Binder side-chain variants at a strand-and-loop site on a DUF1573 domain-containing protein

The target is a DUF1573 domain-containing protein from Rikenellaceae, a family of bacteria; the sequence shown may be one domain of it.

Target sequence: MMKFEQTSSDFGEVAQGEKVVLFYTFENAGGSDLVIYEAIPSCGCTSPKFDESPVKPGEKRTVEVTFDSDGWSGKQQKSITFKTNGVPDYTTILLSGTVN

The site combines strand residues (Glu38, Ile40, Pro41, Lys75, Gln76, Gln77, Ser79, Thr81, Lys83, Tyr90, Thr92 and Leu94) with loop residues (Ser42, Cys43, Gly44, Trp72, Ser73 and Gly74). It therefore offers nonpolar patches, charges of both signs and exposed backbone. The binder is a helical miniprotein of 93 residues.

Starting binder sequence: SKKLKELKKILEKYLNRVLSKEEEDEDDEIIENILNDALALVEYLERKDGKDDESFINYFLNRMEKGLKKVKDEKAAKALKEIIEKIKEEIKQ

Modelled complex:
């Protein structure tokens, strides 16, 4: 089971052109190795980066999420969905904030 | 595809409008979730190249359909239903 400590993060307010970097910590709360097959953002402006090797039971890892605010304005909400071999097999995290 | 890019722009504008409303509506969170799911699915469809994961597509479609049933504003529900149908048409291609 891919269990995030927080499934949403508020990056506050940023100016256009700033790159937002957020970190999400998850644990493999299951009894066998967790494999992450895909990570699908809701926007090409949002990029997850993480260690793709199998995650052992009880191991914690961090996903680095970068949001490029260039070309965006106002309130924003983006998502990343992970497909895994766990249960549930899909997990979604969110980021939100305002681009001035 | 050109149709997916146009749909993405429509979805992005719609989501921004909902997020920027001064008066909160009881449907707003539901609509936001549906629009985010639609954007994720459109992004997936744009990057896939014959590696269509049907379970991934159904995951988002089912979430959007379940949310649609909870939307009380009939005009919003109709608009969201039309968006979902357009996404389904792109999946068939």
């Amino acid at each position: 089971m891919m269990k995030f400590e927080q499934t949403s993060s508020d990056f506050g307010e940023v100016a256009q052109g700033e790159k937002v970097v957020l970190f999400y910590t998850f644990e493999n709360a299951g009894g066998s190795d967790l494999v992450i097959y895909e990570a699908i953002p809701s926007c090409g402006c949002t990029s997850p980066k993480f260690d793709e090797s199998p995650v052992k039971p009880g191991e914690k890892r961090t996903v680095e999420v970068t949001f490029d605010s260039d070309g965006w304005s106002g309130k924003q909400q983006k998502s990343i969905t992970f497909k895994t071999n766990g249960v549930p097999d899909y997990t979604t995290i969110l980021l939100s904030g305002t681009v001035n | 595809s050109k149709k997916l890019k146009e749909l993405k722009k429509i979805l992005e504008k719609y989501l921004n409008r909902v997020l920027s409303k001064e008066e909160e509506d009881e449907d707003d969170e539901i609509i936001e979730n549906i629009l985010n799911d639609a954007l994720a699915l459109v992004e997936y469809l744009e990057r896939k190249d014959g590696k269509d994961d049907e379970s991934f597509i159904n995951y988002f479609l089912n979430r959007m359909e379940k949310g649609l049933k909870k939307v009380k504003d009939e005009k919003a529900a109709k608009a969201l239903k039309e968006i979902i149908e357009k996404i389904k048409e792109e999946i068939k291609q």

In the starting model, binder helix 1 places Leu19 against target Lys75, Gln76 and Gln77. Helix 2 places Leu39, Ala40 and Glu43 around target Ser42, with Tyr44 on Ile40. Helix 3 brings Phe56 and Tyr59 to Tyr90, and a loop residue, Asp53, forms a salt bridge with Lys83. Structures and outcomes alike are computed: each verdict is a model's opinion of the interface, not a laboratory measurement. Each variant is compared with the template, meaning the best design so far, which at first is the starting binder.

1. Variant p.Glu43Asp, predicted affinity: down. The template is kept. Glu43, on binder helix 2, packs against target Ser42 and Cys43, and its side chain hydrogen-bonds to the backbone of Gly44. Asp43 keeps only a marginal contact with Pro41 and Ser42. On helix 1, Glu12 loses Trp72, Asn16 loses its bond to the Lys75 backbone, and Leu19 loses Gln77. The likely reason is reach: aspartate has the same charge on a shorter side chain.

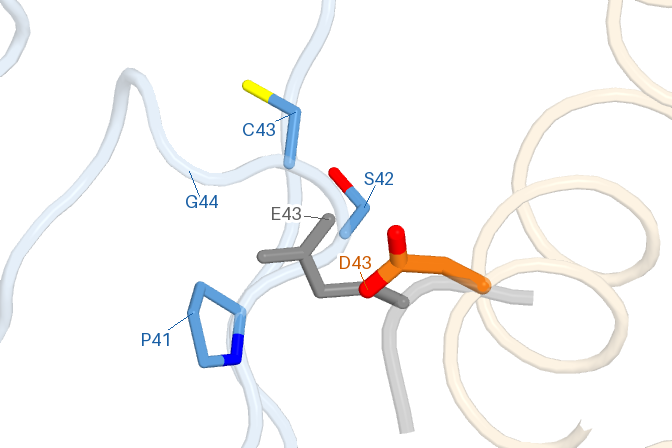
Close-up of p.Glu43Asp with target residues Pro41, Ser42, Cys43 and Gly44; the old side chain is gray, the new one orange and the target blue. Dashes in these pictures mark polar contacts in a single prediction; a bond that most other predictions lack is treated as absent in the text.

2. Binding is evaluated computationally for p.Tyr59Gln, which is predicted neither to help nor to hurt it. The template stays. Tyr59, on binder helix 3, packs on target Thr81 and Tyr90. Gln59 still packs on Tyr90, bonds to Asp89 through its side chain and to Tyr90 through its backbone, but leaves Thr81. Nearby, binder Arg63 gains contacts with Tyr90 and Thr92, while Ser55 and Phe56 lose theirs with Tyr90. New polar contacts may offset the lost aromatic ring.

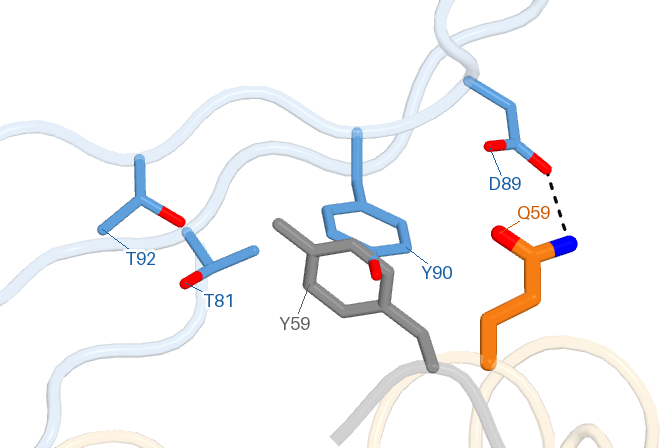
Close-up of p.Tyr59Gln with target residues Thr81, Asp89, Tyr90 and Thr92.

3. Scoring p.Leu39Lys suggests much poorer predicted binding to the target. The change is not carried forward. Leu39, in the middle of binder helix 2, packs on target Ser42. The model cannot place the Lys39 side chain reliably, so no dependable contact replaces the leucine's. A plausible reading is that a long, positively charged side chain suits this spot badly, although an unplaced side chain leaves the cause uncertain.

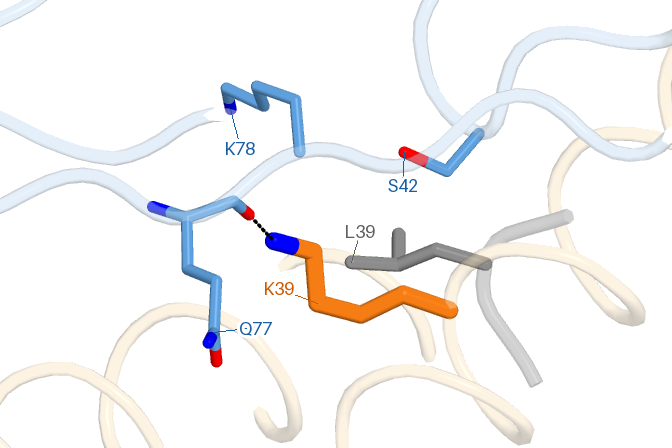
Close-up of p.Leu39Lys with target residues Ser42, Gln77 and Lys78.

4. p.Leu39Gln on the binder: predicted binding is flat against the template, which remains in place. Gln39 packs on target Ser42 just as Leu39 does. The one recorded loss is next door, where binder Asn36 gives up its hydrogen bond to Gln77. Since an uncharged polar side chain is tolerated here, the trouble with lysine probably lies in its charge or length more than in polarity alone.

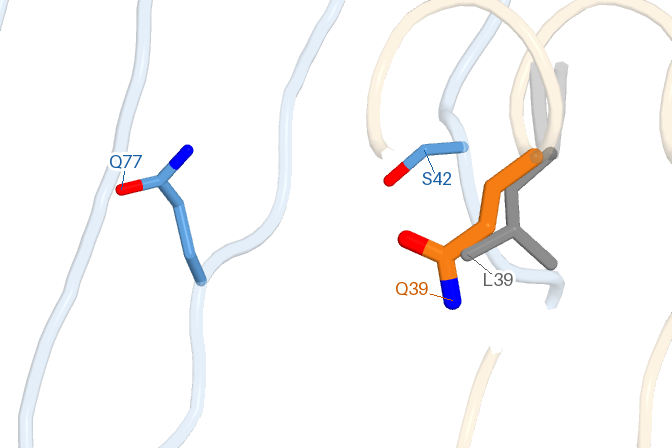
Close-up of p.Leu39Gln with target residues Ser42 and Gln77.

5. Variant p.Ala40Ser, predicted affinity: up. It becomes the new template, so Ser40 is present in every later variant. Ala40, on binder helix 2, packs on target Ser42 and has no polar group on its side chain. Ser40 keeps that packing and adds a hydrogen bond to Ser79, while Asn36 loses its packing on Gln77. The gain plausibly comes from the small hydroxyl, which finds a polar partner at little cost in size.

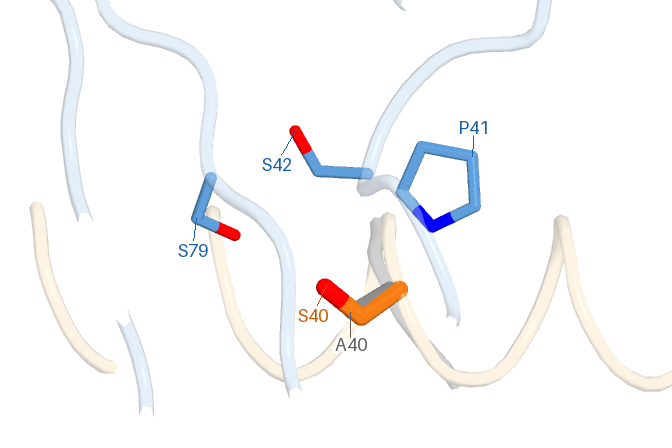
Close-up of p.Ala40Ser with target residues Pro41, Ser42 and Ser79.

6. Binding is evaluated computationally for p.Phe56Tyr, which is predicted to hurt it. The template keeps Phe56. This residue of binder helix 3 packs on target Glu38, Ile40, Lys83 and Tyr90, and its backbone bonds to Tyr90. Tyr56 shows the same contacts, so they do not explain the result. One possibility is that the added hydroxyl is poorly accommodated in a largely nonpolar contact, where it gains no recorded partner.

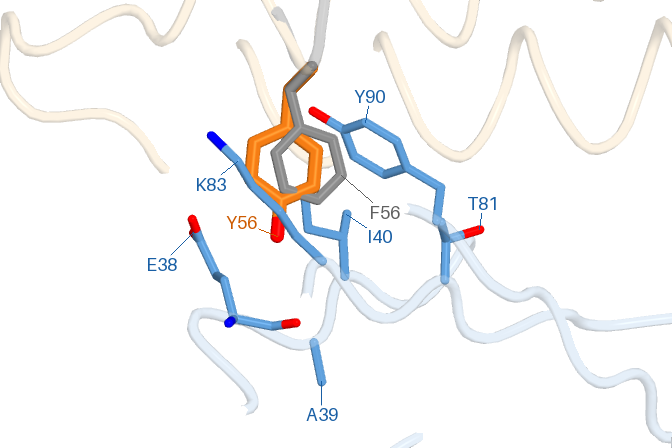
Close-up of p.Phe56Tyr with target residues Glu38, Ala39, Ile40, Thr81, Lys83 and Tyr90.

7. Scoring p.Tyr44Arg suggests poorer predicted binding to the target. The template keeps Tyr44, which sits on binder helix 2 and packs on target Ile40. Arg44 exchanges that contact for a salt bridge with Glu38. Arg63 gains a hydrogen bond to Thr92, but Ser40 loses its bond to Ser79. The new charge pair apparently does not repay the lost aromatic packing, though the disturbance at Ser40 may also contribute.

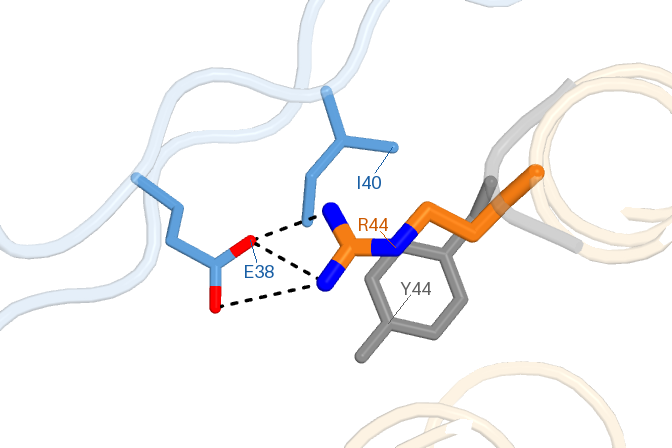
Close-up of p.Tyr44Arg with target residues Glu38 and Ile40.

8. p.Ser55Asp on the binder: predicted binding is flat against the template, which is retained. Ser55, on helix 3, bonds through its side chain to target Lys83 and Tyr90, and through its backbone to Tyr90. Asp55 keeps only the backbone bond. Its negative charge might be expected to suit Lys83, yet the model shows no salt bridge between them. The side-chain bonds of Ser55 therefore seem to carry little weight in the prediction.

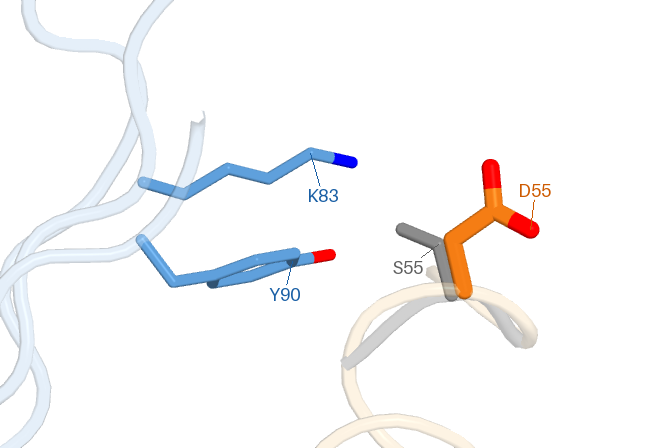
Close-up of p.Ser55Asp with target residues Lys83 and Tyr90.

9. Variant p.Asp37Phe, predicted affinity: up. The change is carried forward, and the template now holds Ser40 and Phe37. Asp37, on binder helix 2, has no steady contact with the target. Phe37 grazes Thr92, and binder Phe60 gains packing on Ile40. Swapping a charge for a nonpolar ring may favor this edge of the interface, but contacts this slight explain the improvement only in part.

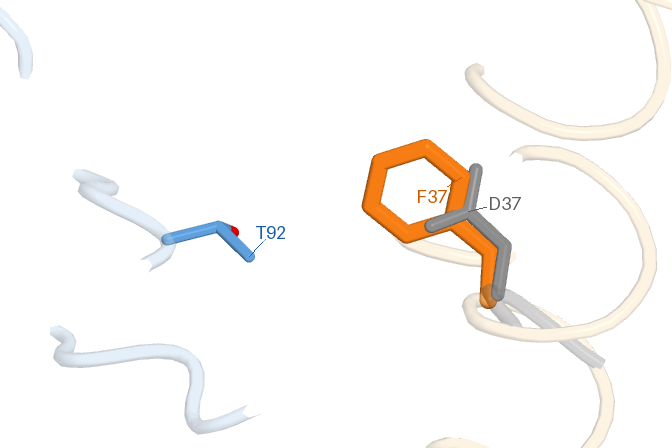
Close-up of p.Asp37Phe with target residue Thr92.

10. Binding is evaluated computationally for p.Phe56Ile, which is predicted to help it. Ile56 joins Ser40 and Phe37 in the template. Phe56 packs on target Glu38, Ile40, Lys83 and Tyr90. Ile56 packs on the same residues and also shows a backbone hydrogen bond to Tyr90, while neighboring Ser55 loses its bond to Tyr90. A smaller, branched, wholly nonpolar side chain seems to suit this spot. That agrees with the result for tyrosine, which adds a polar group here.

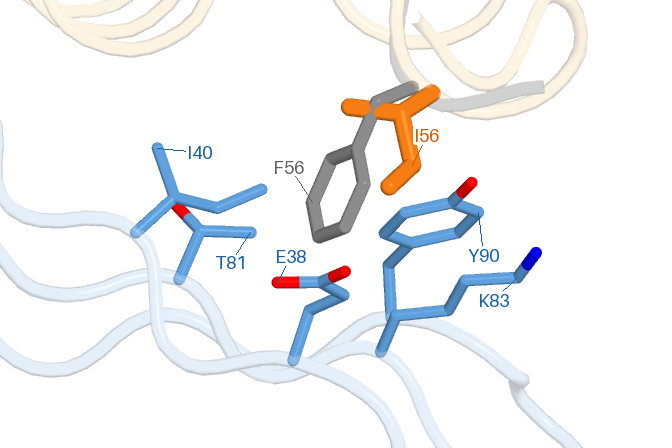
Close-up of p.Phe56Ile with target residues Glu38, Ile40, Thr81, Lys83 and Tyr90.

11. Scoring p.Glu43Tyr suggests unchanged predicted binding to the target. The template keeps Glu43, which now packs on target Pro41 and Cys43 and still bonds through its side chain to the Gly44 backbone. Tyr43 gives up that bond but packs on Pro41, Cys43 and Gly44. Broader aromatic packing may compensate for the lost polar contact, so a negative charge does not look essential at this position.

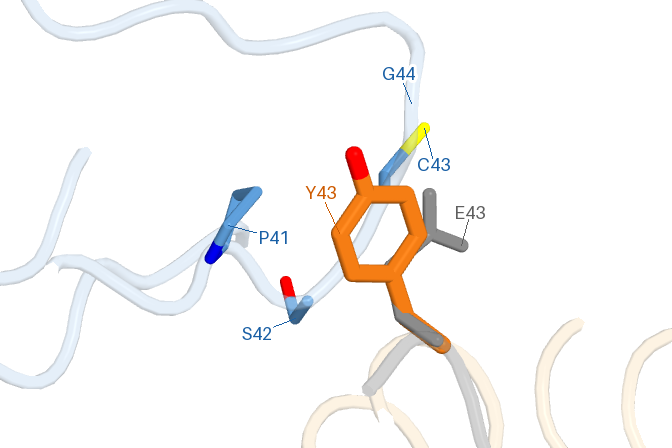
Close-up of p.Glu43Tyr with target residues Pro41, Ser42, Cys43 and Gly44.

12. p.Glu43Asn on the binder: predicted binding is flat against the template, which is unchanged. Asn43 loses the packing on target Pro41 and Cys43 and the bond to the Gly44 backbone, but its side chain hydrogen-bonds to the backbone of Pro41 instead. Asparagine is as short as the aspartate tried earlier but carries no charge. One firm polar contact may be enough to hold the prediction level, whereas that aspartate made only a marginal one.

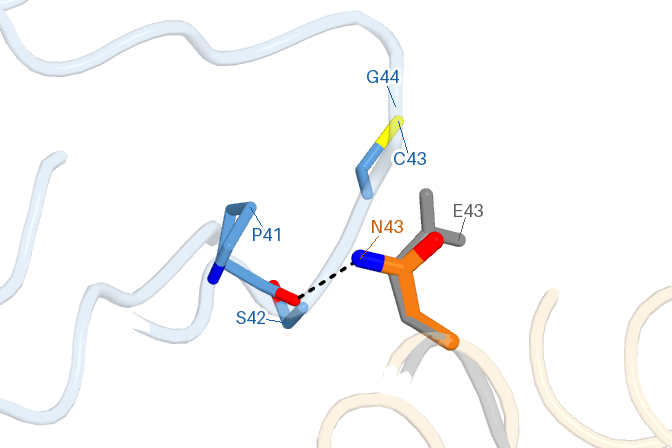
Close-up of p.Glu43Asn with target residues Pro41, Ser42, Cys43 and Gly44.

13. Variant p.Ala79Ile, predicted affinity: flat. The template stays. Binder residue 79 is on helix 4, and neither the alanine nor the isoleucine has a steady contact with the target. A larger nonpolar side chain would be expected to do little for binding where it has nothing on the target to pack against.

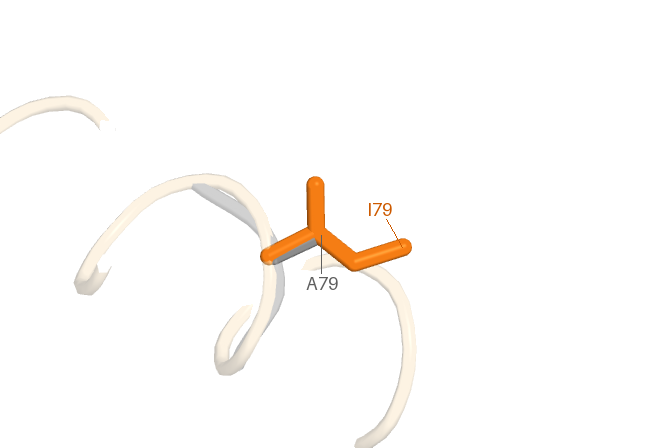
Close-up of p.Ala79Ile, with no target residue near enough to be drawn.

14. Binding is evaluated computationally for p.Leu19Phe, which is predicted to hurt it badly. The template keeps Leu19. This helix 1 residue packs on target Lys75, Gln76 and Gln77, and Phe19 packs on the same residues. Elsewhere, Glu32 gains Gln77 and Ser55 gains a bond to Tyr90, while Glu43 loses Pro41. These contacts do not account for so large a drop. The bulkier, rigid ring may simply fit less well than leucine.

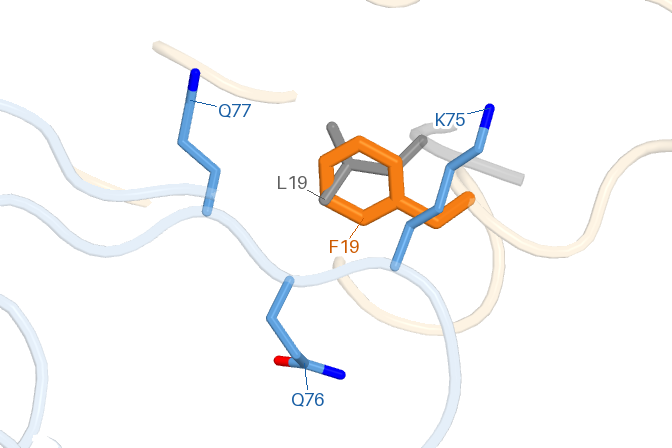
Close-up of p.Leu19Phe with target residues Lys75, Gln76 and Gln77.

15. Scoring p.Tyr44Glu suggests poorer predicted binding to the target. The template again keeps Tyr44. Glu44 loses the packing on target Ile40 and puts a negative charge close to Glu38, which carries the same charge. Binder Lys48 gains a salt bridge with Glu38, Asn16 gains a bond to the Ser73 backbone, and Glu43 trades Pro41 for Ser42. Lost packing and like-charge repulsion are the probable causes, and the gains do not appear to make up for them.

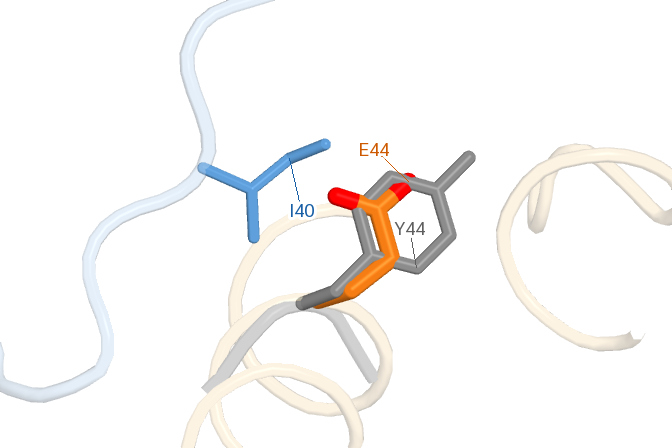
Close-up of p.Tyr44Glu with target residue Ile40.

16. p.Tyr59Met on the binder: predicted binding is down against the template, which is kept. Met59 still packs on target Tyr90, as Tyr59 does, but neighboring Ile56 loses its own packing there. Methionine has neither the aromatic ring of tyrosine nor the polar group that gave glutamine new partners in the earlier background, which may be why it fares worse.

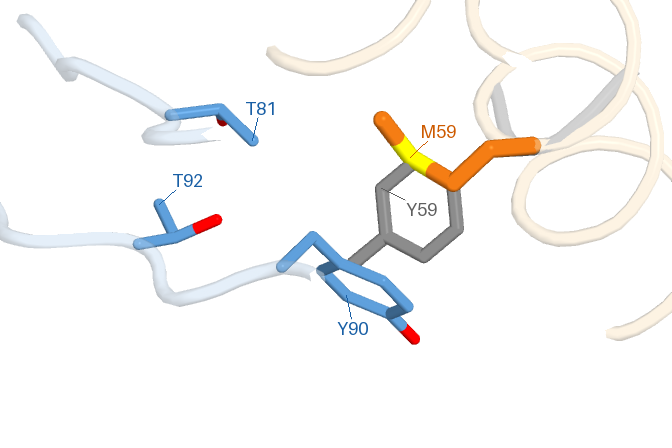
Close-up of p.Tyr59Met with target residues Thr81, Tyr90 and Thr92.

The best design overall carries p.Ala40Ser, p.Asp37Phe and p.Phe56Ile, and it is predicted to be far better than the starting binder.

Final binder sequence: SKKLKELKKILEKYLNRVLSKEEEDEDDEIIENILNFALSLVEYLERKDGKDDESIINYFLNRMEKGLKKVKDEKAAKALKEIIEKIKEEIKQ

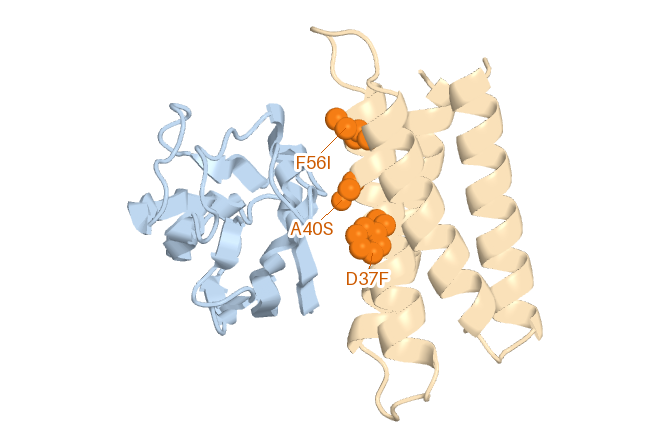
The whole final complex, with the target pale blue, the binder pale orange and the side chains that differ from the start shown as orange spheres.

What this target wants from a binder, as far as the predictions go, is nonpolar packing at a few fixed points with fitting polar contacts around them. On helix 1, they favor leucine at position 19, against Lys75, Gln76 and Gln77, and strongly disfavor phenylalanine. On helix 2, position 39 accepts leucine or glutamine beside Ser42 but not lysine. Position 40 favors a small side chain with a hydroxyl, although the Ser79 bond seen when serine is introduced is not among the final model's main contacts. Position 44 calls for tyrosine on Ile40, since either charge there is predicted to cost affinity.

Position 43 is more forgiving: glutamate, tyrosine and asparagine rank alike, and only aspartate falls behind. On helix 3, position 56 favors isoleucine over phenylalanine, and phenylalanine over tyrosine, in a pocket formed by Glu38, Ile40, Lys83 and Tyr90. Position 59 does well with tyrosine and less well with methionine; glutamine matched tyrosine, but only in the starting background. Phenylalanine at position 37 is favored for reasons the contacts only partly show.

The predictions advise against placing charge where a side chain packs on Ile40 or Ser42, against trading that packing for a lone salt bridge, and against assuming that a larger ring fills a site better. Changes far from the target, as at position 79, are expected to matter little.